# Fitting a minibinder to CyaY, side chain by side chain

A tryptophan sits on a beta strand of CyaY, an iron-sulfur cluster assembly protein from Betaproteobacteria, offering its broad ring to an 81-residue minibinder. Around it lie small nonpolar residues, accessible backbone groups and scattered charges.

The target sequence: MPPLSETEFLTLATAELDRLEAAIEAAADAADADVEINRTGNVMELEFEDGSKIIVNSQAPMQELWVAARAGGFHFRHDGAKWMDTRGGGELYAALSGYMSQQAGAEIELK

The starting binder: SIEKLIKRMQNSPGDPVMLRALGQIYQERIRKAKEAGFSLKEMEGDIKIFEKAMKDYKKANPKEYEKEKKEFDDFIEEIKQ

A model of the two together, with the target as the first chain:
């Protein structure tokens, strides 16, 4: 995908964070899992019942979404259709489902 | 506000995810400042915040820190160029 302007990237990233927030709420409800979401602009904080957290934020100079989770730090880049782990870890929703399942102690599937 | 979130992250020395995330926020701020033409001296305060966050991250989760240490060292080297 060709490089985006900062504004184009932030529009794309914001739209994805909006969709992700809704997907997390739906998946947590479906799994009967307690996940609290706090969003501050381009930073989204998830808090699990055990007090552990996941942070998702945009990284505009890199044109990526970055995730901080118990499993480590991960970077995702948009390929024109989906956000893909830059180190081969797959698609964002599938990957984040895994990180969340580890910290929730229950299977969470983002759709 | 982002300032409230940053303060909370800075006050979470035992929370490796919050500390790593604080580092991620400051990596973006520092890169944006460098792209805008700020000198190392002008960015010194933000660099110190990043370095403190990573020092605290190392204390909170030394195993994960060691896996990521090269990324953090490379970042500092990048911004000094």
């Amino acid at each position: 995908m060709p490089p985006l302007s900062e504004t184009e990237f932030l529009t794309l990233a914001t739209a994805e964070l909006d969709r992700l927030e809704a997907a997390i709420e739906a998946a947590a409800d479906a799994a009967d899992a307690d996940v609290e979401i706090n969003r501050t602009g381009n930073v989204m904080e998830l808090e699990f019942e055990d007090g552990s957290k996941i942070i998702v934020n945009s990284q505009a100079p890199m044109q990526e979404l970055w995730v901080a989770a118990r499993a480590g730090g991960f970077h995702f880049r948009h390929d024109g259709a989906k956000w893909m782990d830059t180190r081969g870890g797959g698609e964002l929703y599938a990957a984040l489902s895994g990180y969340m399942s580890q910290q929730a102690g229950a299977e969470i599937e983002l759709k | 506000s982002i300032e409230k979130l940053i303060k909370r992250m800075q006050n979470s020395p035992g929370d490796p995810v919050m500390l790593r995330a604080l580092g991620q926020i400051y990596q973006e701020r520092i890169r944006k400042a460098k792209e805008a033409g700020f000198s190392l001296k002008e960015m010194e305060g933000d660099i110190k915040i990043f370095e403190k966050a990573m020092k605290d991250y190392k204390k909170a989760n030394p195993k994960e820190y060691e896996k990521e240490k090269k990324e953090f060292d490379d970042f500092i080297e990048e911004i000094k160029q």

The binder's second helix supplies most of the contacts, running from the target's K53 and I55 past the tryptophan, W66, to P61. Each step makes one or two replacements in the current lead, the best design so far. All structures and binding effects here come from computer prediction, with none measured at the bench.

## Step 1: R31E

The short version for R31E: no predicted change in binding. In helix 2, arginine rests against the target's P61 and M62, while glutamate reaches only P61. The binder's E28 also loses a backbone hydrogen bond to target Q59. This edge seems to tolerate a charge reversal, but the starting design remains the lead.

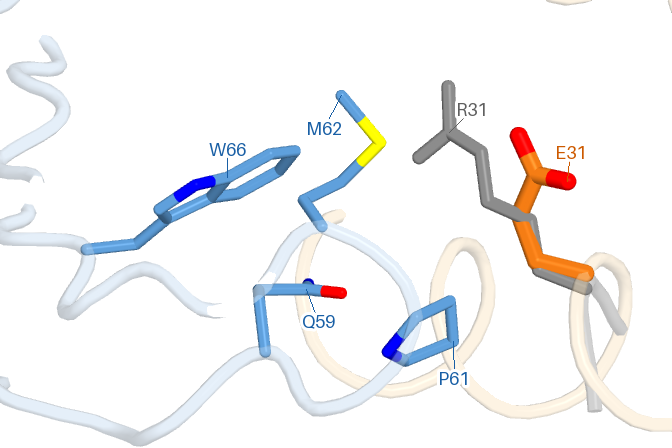
R31E, with the old side chain in gray, the new one in orange, and target residues Q59, P61, M62 and W66 in blue. Only one of the repeated predictions is pictured each time, with dashes for its possible hydrogen bonds; a bond that most other predictions lack is treated as absent in the text.

## Step 2: M18Y+K32F

Following M18Y+K32F, predicted binding is greatly reduced. In the lead, M18 lies against the target's K53 and I55, and K32 against its P61. With aromatic rings at both helix 2 positions, the binder has no reliable placement. Rigid rings may fit poorly where flexible chains did, though either replacement could be responsible.

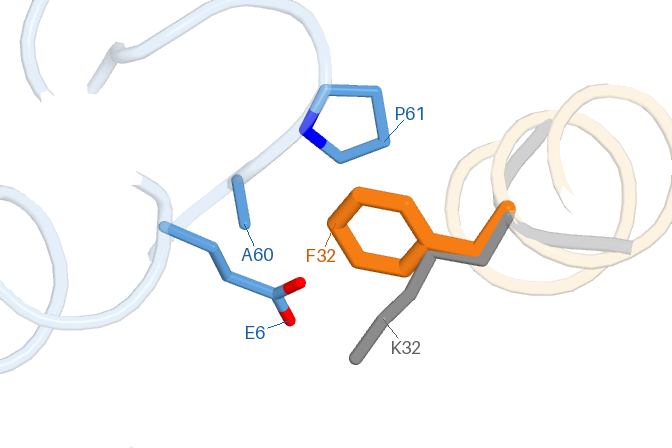
K32F, overlaid on the earlier design's pose, near target E6, A60 and P61.

## Step 3: I2V+V17A

The I2V+V17A change is predicted to hurt binding badly. Binder position 2 only grazes the target either way. V17 in helix 2 nestles against target K53, A68 and A69, and the shorter alanine loses A68. That lost packing may matter, and new contacts from binder N61 and E64 to target R70 and A71 do not rescue the pair.

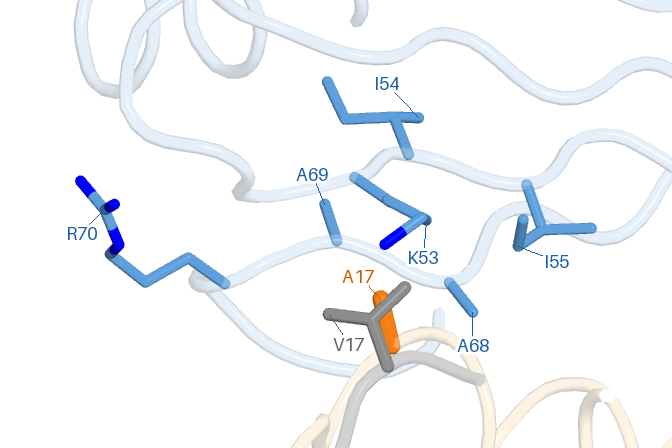
V17A among target residues including K53, A68 and A69.

## Step 4: N61A

After N61A, the computed affinity is much lower. This binder loop residue has no stable contact with the target, yet the variant cannot be placed with confidence. The contacts do not explain this, though asparagine may help shape the loop.

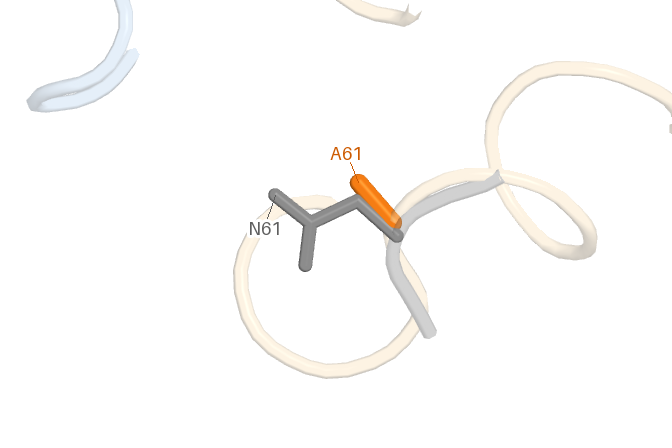
N61A, overlaid on the earlier design's pose, with no target residue close enough to draw.

## Step 5: S1P

The S1P variant seems, in the model, to bind about as strongly as the current lead. Serine and proline both just brush target T40 from the binder's tip, so little appears to be at stake. Serine stays.

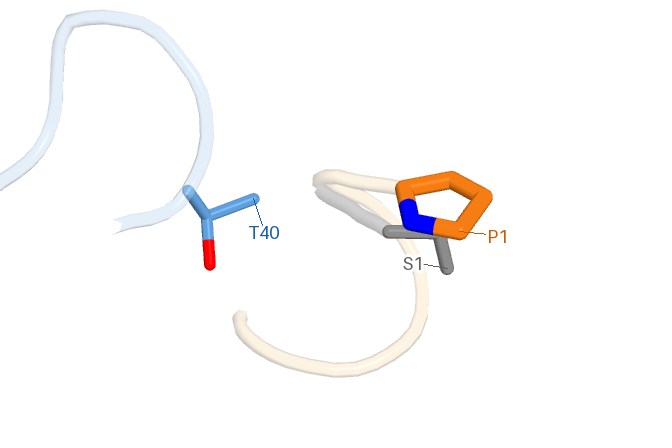
S1P beside target T40.

## Step 6: M18W+A21H

The short version for M18W+A21H: far worse modelled binding. Both original helix 2 residues press on target I55, with M18 also meeting K53, and the variant finds no convincing binding position. Two larger side chains plausibly crowd this close approach to the target's strand, although their effects cannot be separated.

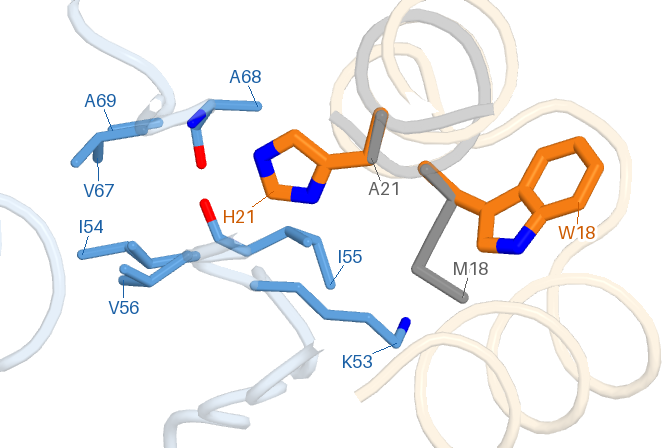
M18W+A21H, overlaid on the earlier design's pose, near target K53, I55 and A68.

## Step 7: I25S

Following I25S, modelled binding falls sharply. I25 makes no consistent target contact, but with serine there the binder's placement becomes uncertain. Direct contacts offer no explanation. Perhaps the hydrophobic side chain supports helix 2 in a way that small, polar serine cannot.

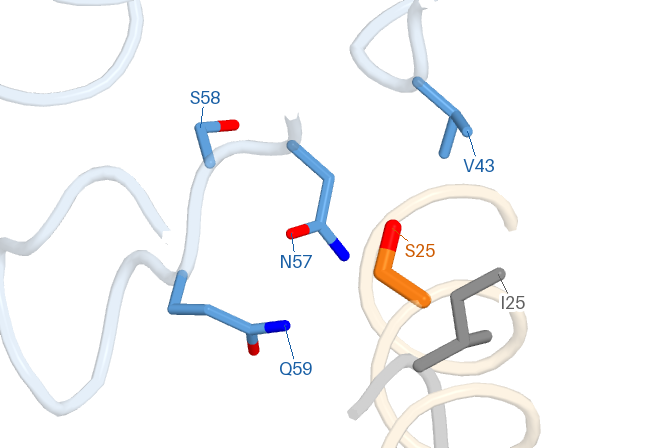
I25S near target V43, N57, S58 and Q59.

## Step 8: E64I

The E64I change is expected to help binding greatly. In helix 4, glutamate only skims the target's A71 and G72, whereas isoleucine packs against both. Alanine and glycine offer no charged partner for glutamate, so a nonpolar side chain probably suits this patch better. This variant becomes the current lead.

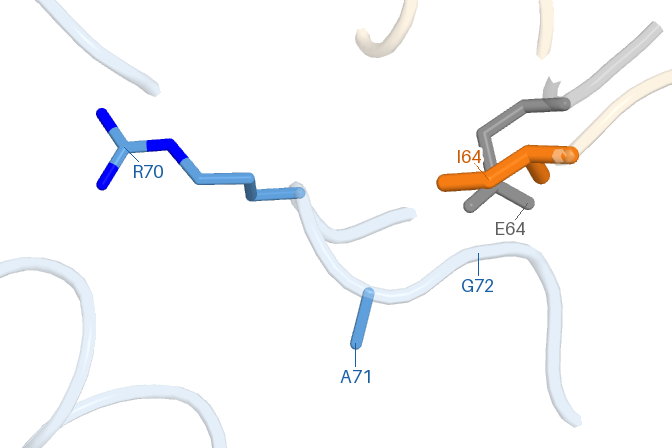
E64I beside target R70, A71 and G72.

## Step 9: Q24M+E68Y

After Q24M+E68Y, predicted affinity is far lower. Q24 in helix 2 hydrogen-bonds to target N57, makes a backbone hydrogen bond with Q59 and leans on W66. Methionine keeps W66 and reaches G73 but gives up those bonds. In helix 4, Y68 preserves glutamate's bond to the target's G73 backbone and adds packing on G72.

Elsewhere, binder V17 loses target I54, and binder I64 loses target A71. The missing hydrogen bonds are a plausible cause, though this pair cannot establish it.

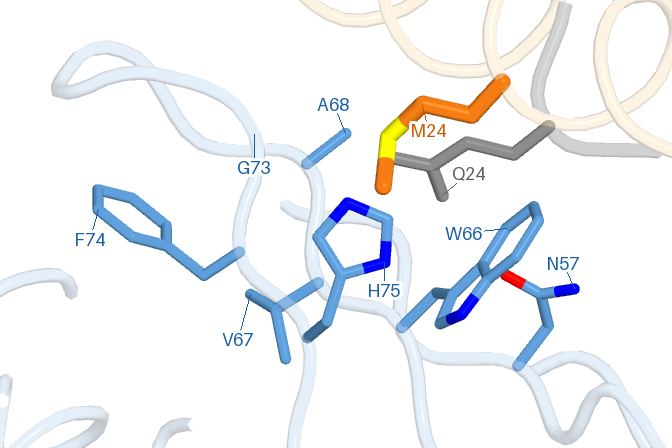
Q24M among target residues including N57, W66 and G73.

## Step 10: R31Y+I64V

It seems from the prediction that R31Y+I64V binds about as well as the current lead. Tyrosine covers target P61 and M62 as arginine does, while valine holds target A71 but loses G72. A smaller nonpolar residue may suffice at binder position 64, unless the replacements offset each other. Neither is kept.

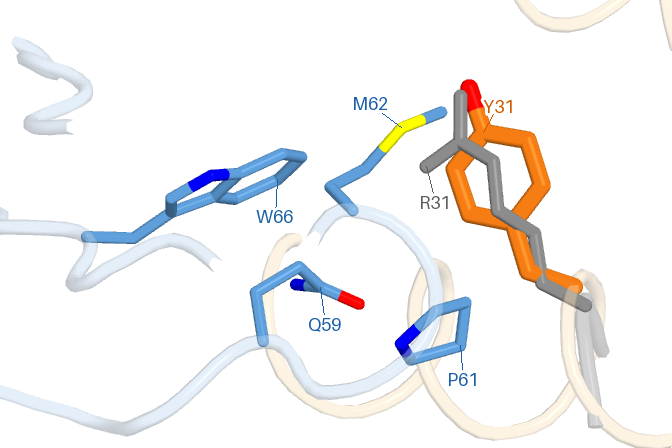
R31Y near target Q59, P61, M62 and W66.

## Step 11: Q27L+E71I

The short version for Q27L+E71I: binding is predicted to be much weaker. Leucine retains Q27's contact with target W66. In helix 4, isoleucine still touches target H75 but forfeits E71's hydrogen bond to it and the salt bridge to target R87. Those polar losses could contribute, but Q27L may be costly too.

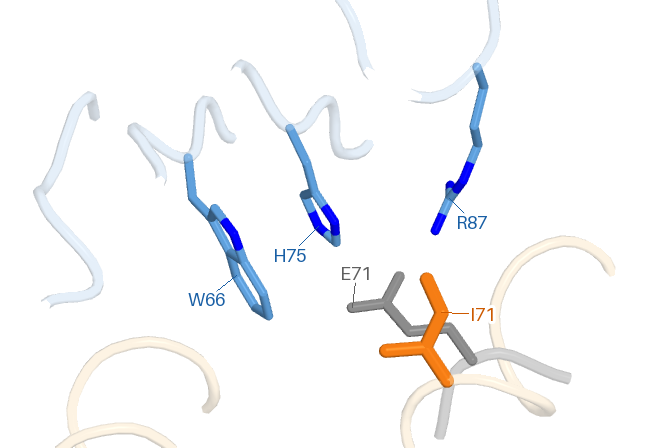
E71I beside target W66, H75 and R87.

## Step 12: I2L+D15A

Following I2L+D15A, expected binding drops steeply, and no dependable arrangement of the complex emerges. In the lead, I2 hardly reaches target T40 and V43, while the loop residue D15 forms a salt bridge with target K53. Removing that charge is a natural suspect, though I2L is not tested alone.

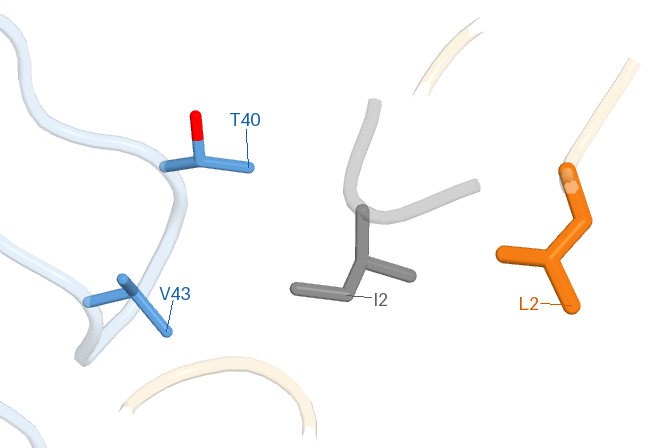
I2L, overlaid on the earlier design's pose, near target T40 and V43.

## Step 13: Q24E+E68K

The Q24E+E68K change severely hurts predicted binding and leaves the binder's position unresolved. Glutamate matches Q24's shape, but brings a charge beside target N57 and W66 and lacks the amide's hydrogen bond donor. Lysine reverses the charge where binder E68 meets the target's G73 backbone. Either could upset the polar fit.

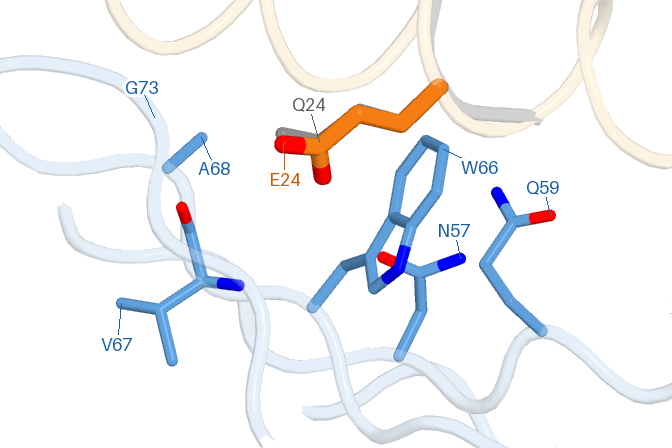
Q24E, overlaid on the earlier design's pose, near target N57, Q59 and W66.

## Step 14: R20L+F38A

After R20L+F38A, modelled affinity is higher. In helix 2, arginine lies against target A68 and G73, and leucine settles on A68 and G72. Binder loop position 38 has no lasting target contact in either form. Meanwhile, binder Q24 gains a hydrogen bond to the target's V67 backbone, and binder E35 reaches target P61.

Leucine may better match this uncharged patch, but the credit belongs to the pair. Both replacements join E64I in the current lead.

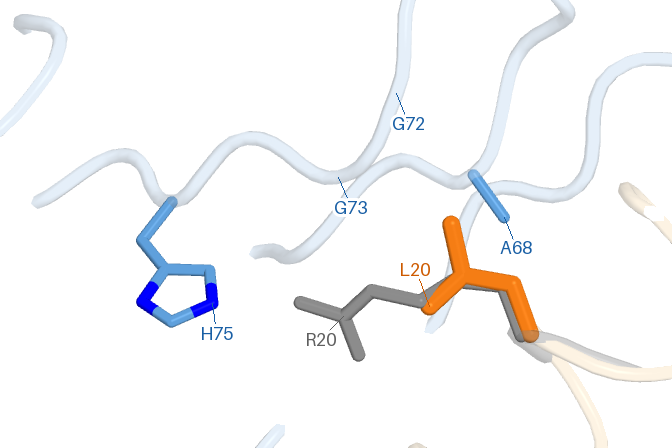
R20L beside target A68, G72, G73 and H75.

## Step 15: Q24V

The Q24V variant appears, by prediction, to bind far less strongly than the current lead. Valine keeps the contact with target W66 and the backbone bond with Q59, but loses the hydrogen bonds to N57 and V67. Binder Q27 and E35 also slip off target W66 and P61, respectively. This lone replacement suggests that glutamine's reach and polar tip matter.

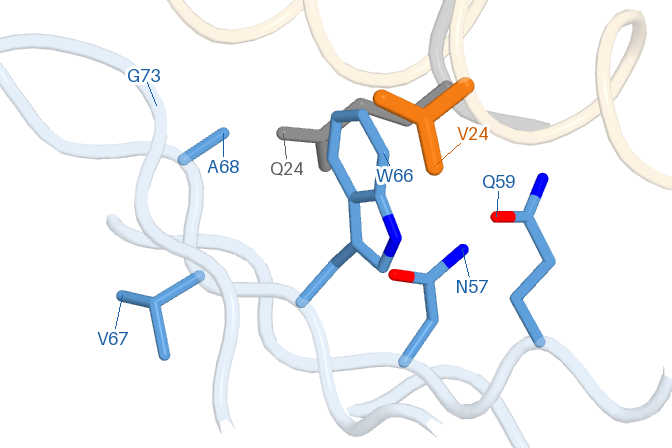
Q24V among target residues including N57, Q59, W66 and V67.

## Step 16: I2S+Q24D

The short version for I2S+Q24D: binding is expected to be worse. Serine only grazes target T40. Aspartate, like valine, keeps target Q59 and W66 but loses N57 and V67, despite being polar. Binder E28 regains its backbone bond to target Q59, and binder I64 its contact with G72, without making up the difference. Aspartate may be too short and lacks a side-chain donor, though I2S could also contribute.

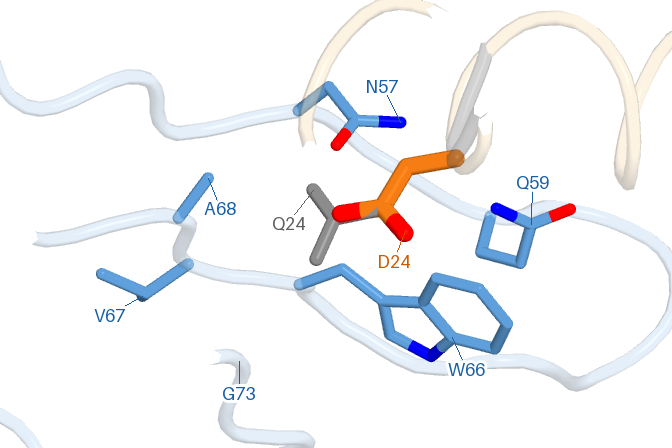
Q24D among target residues including N57, Q59, W66 and V67.

## Step 17: E71F

Following E71F, predicted binding is essentially unaltered. The binder trades its hydrogen bond to target H75 and salt bridge with R87 for packing against W66 and H75. Aromatic contact seems to compensate for the lost polar interactions, and the lead keeps glutamate.

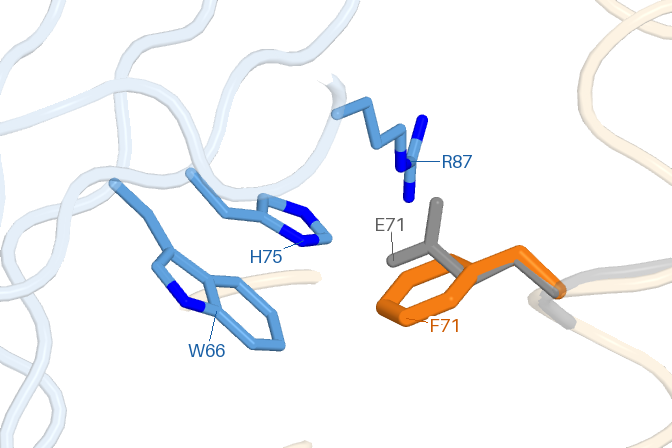
E71F beside target W66, H75 and R87.

## The best design: R20L+F38A+E64I

The lead from step 14 finishes on top, with a confidently modelled interface and far better predicted binding than the start.

Its sequence: SIEKLIKRMQNSPGDPVMLLALGQIYQERIRKAKEAGASLKEMEGDIKIFEKAMKDYKKANPKIYEKEKKEFDDFIEEIKQ

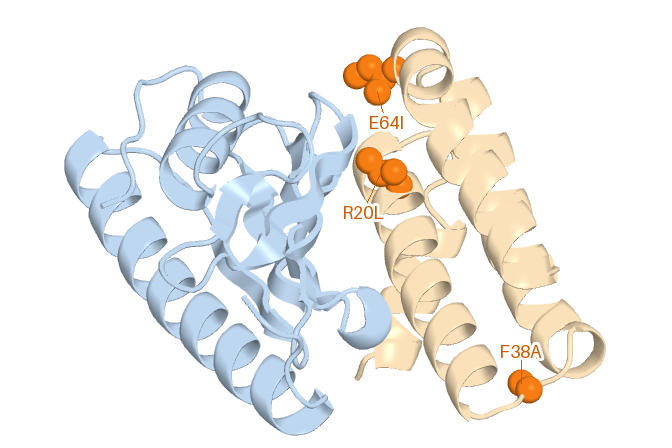
The whole final complex, with the target pale blue, the binder pale orange, and the R20L, F38A and E64I side chains as orange spheres.

## What CyaY wants from a binder

The predictions favor an interface carried by helix 2, with glutamine at position 24 lying against target W66 and hydrogen-bonding to N57 and the V67 backbone. Nearby, binder V17, M18 and A21 supply close nonpolar packing around target K53 and I55, flanked by salt bridges from binder D15 to K53 and binder R8 to E45.

The target's A68, A71 and G72 appear to welcome aliphatic side chains, most clearly isoleucine at binder position 64 and possibly leucine at 20, which is tested only alongside F38A. Binder position 71 accepts glutamate or phenylalanine, and position 31 seems tolerant of varied chemistry.

The predictions argue against replacing the binder's Q24 and, from paired replacements, against enlarging positions 18 and 21, shrinking 17 or removing the charge at 15. They also favor keeping the binder's I25 and N61, since a residue with no steady target contact can still be costly to change.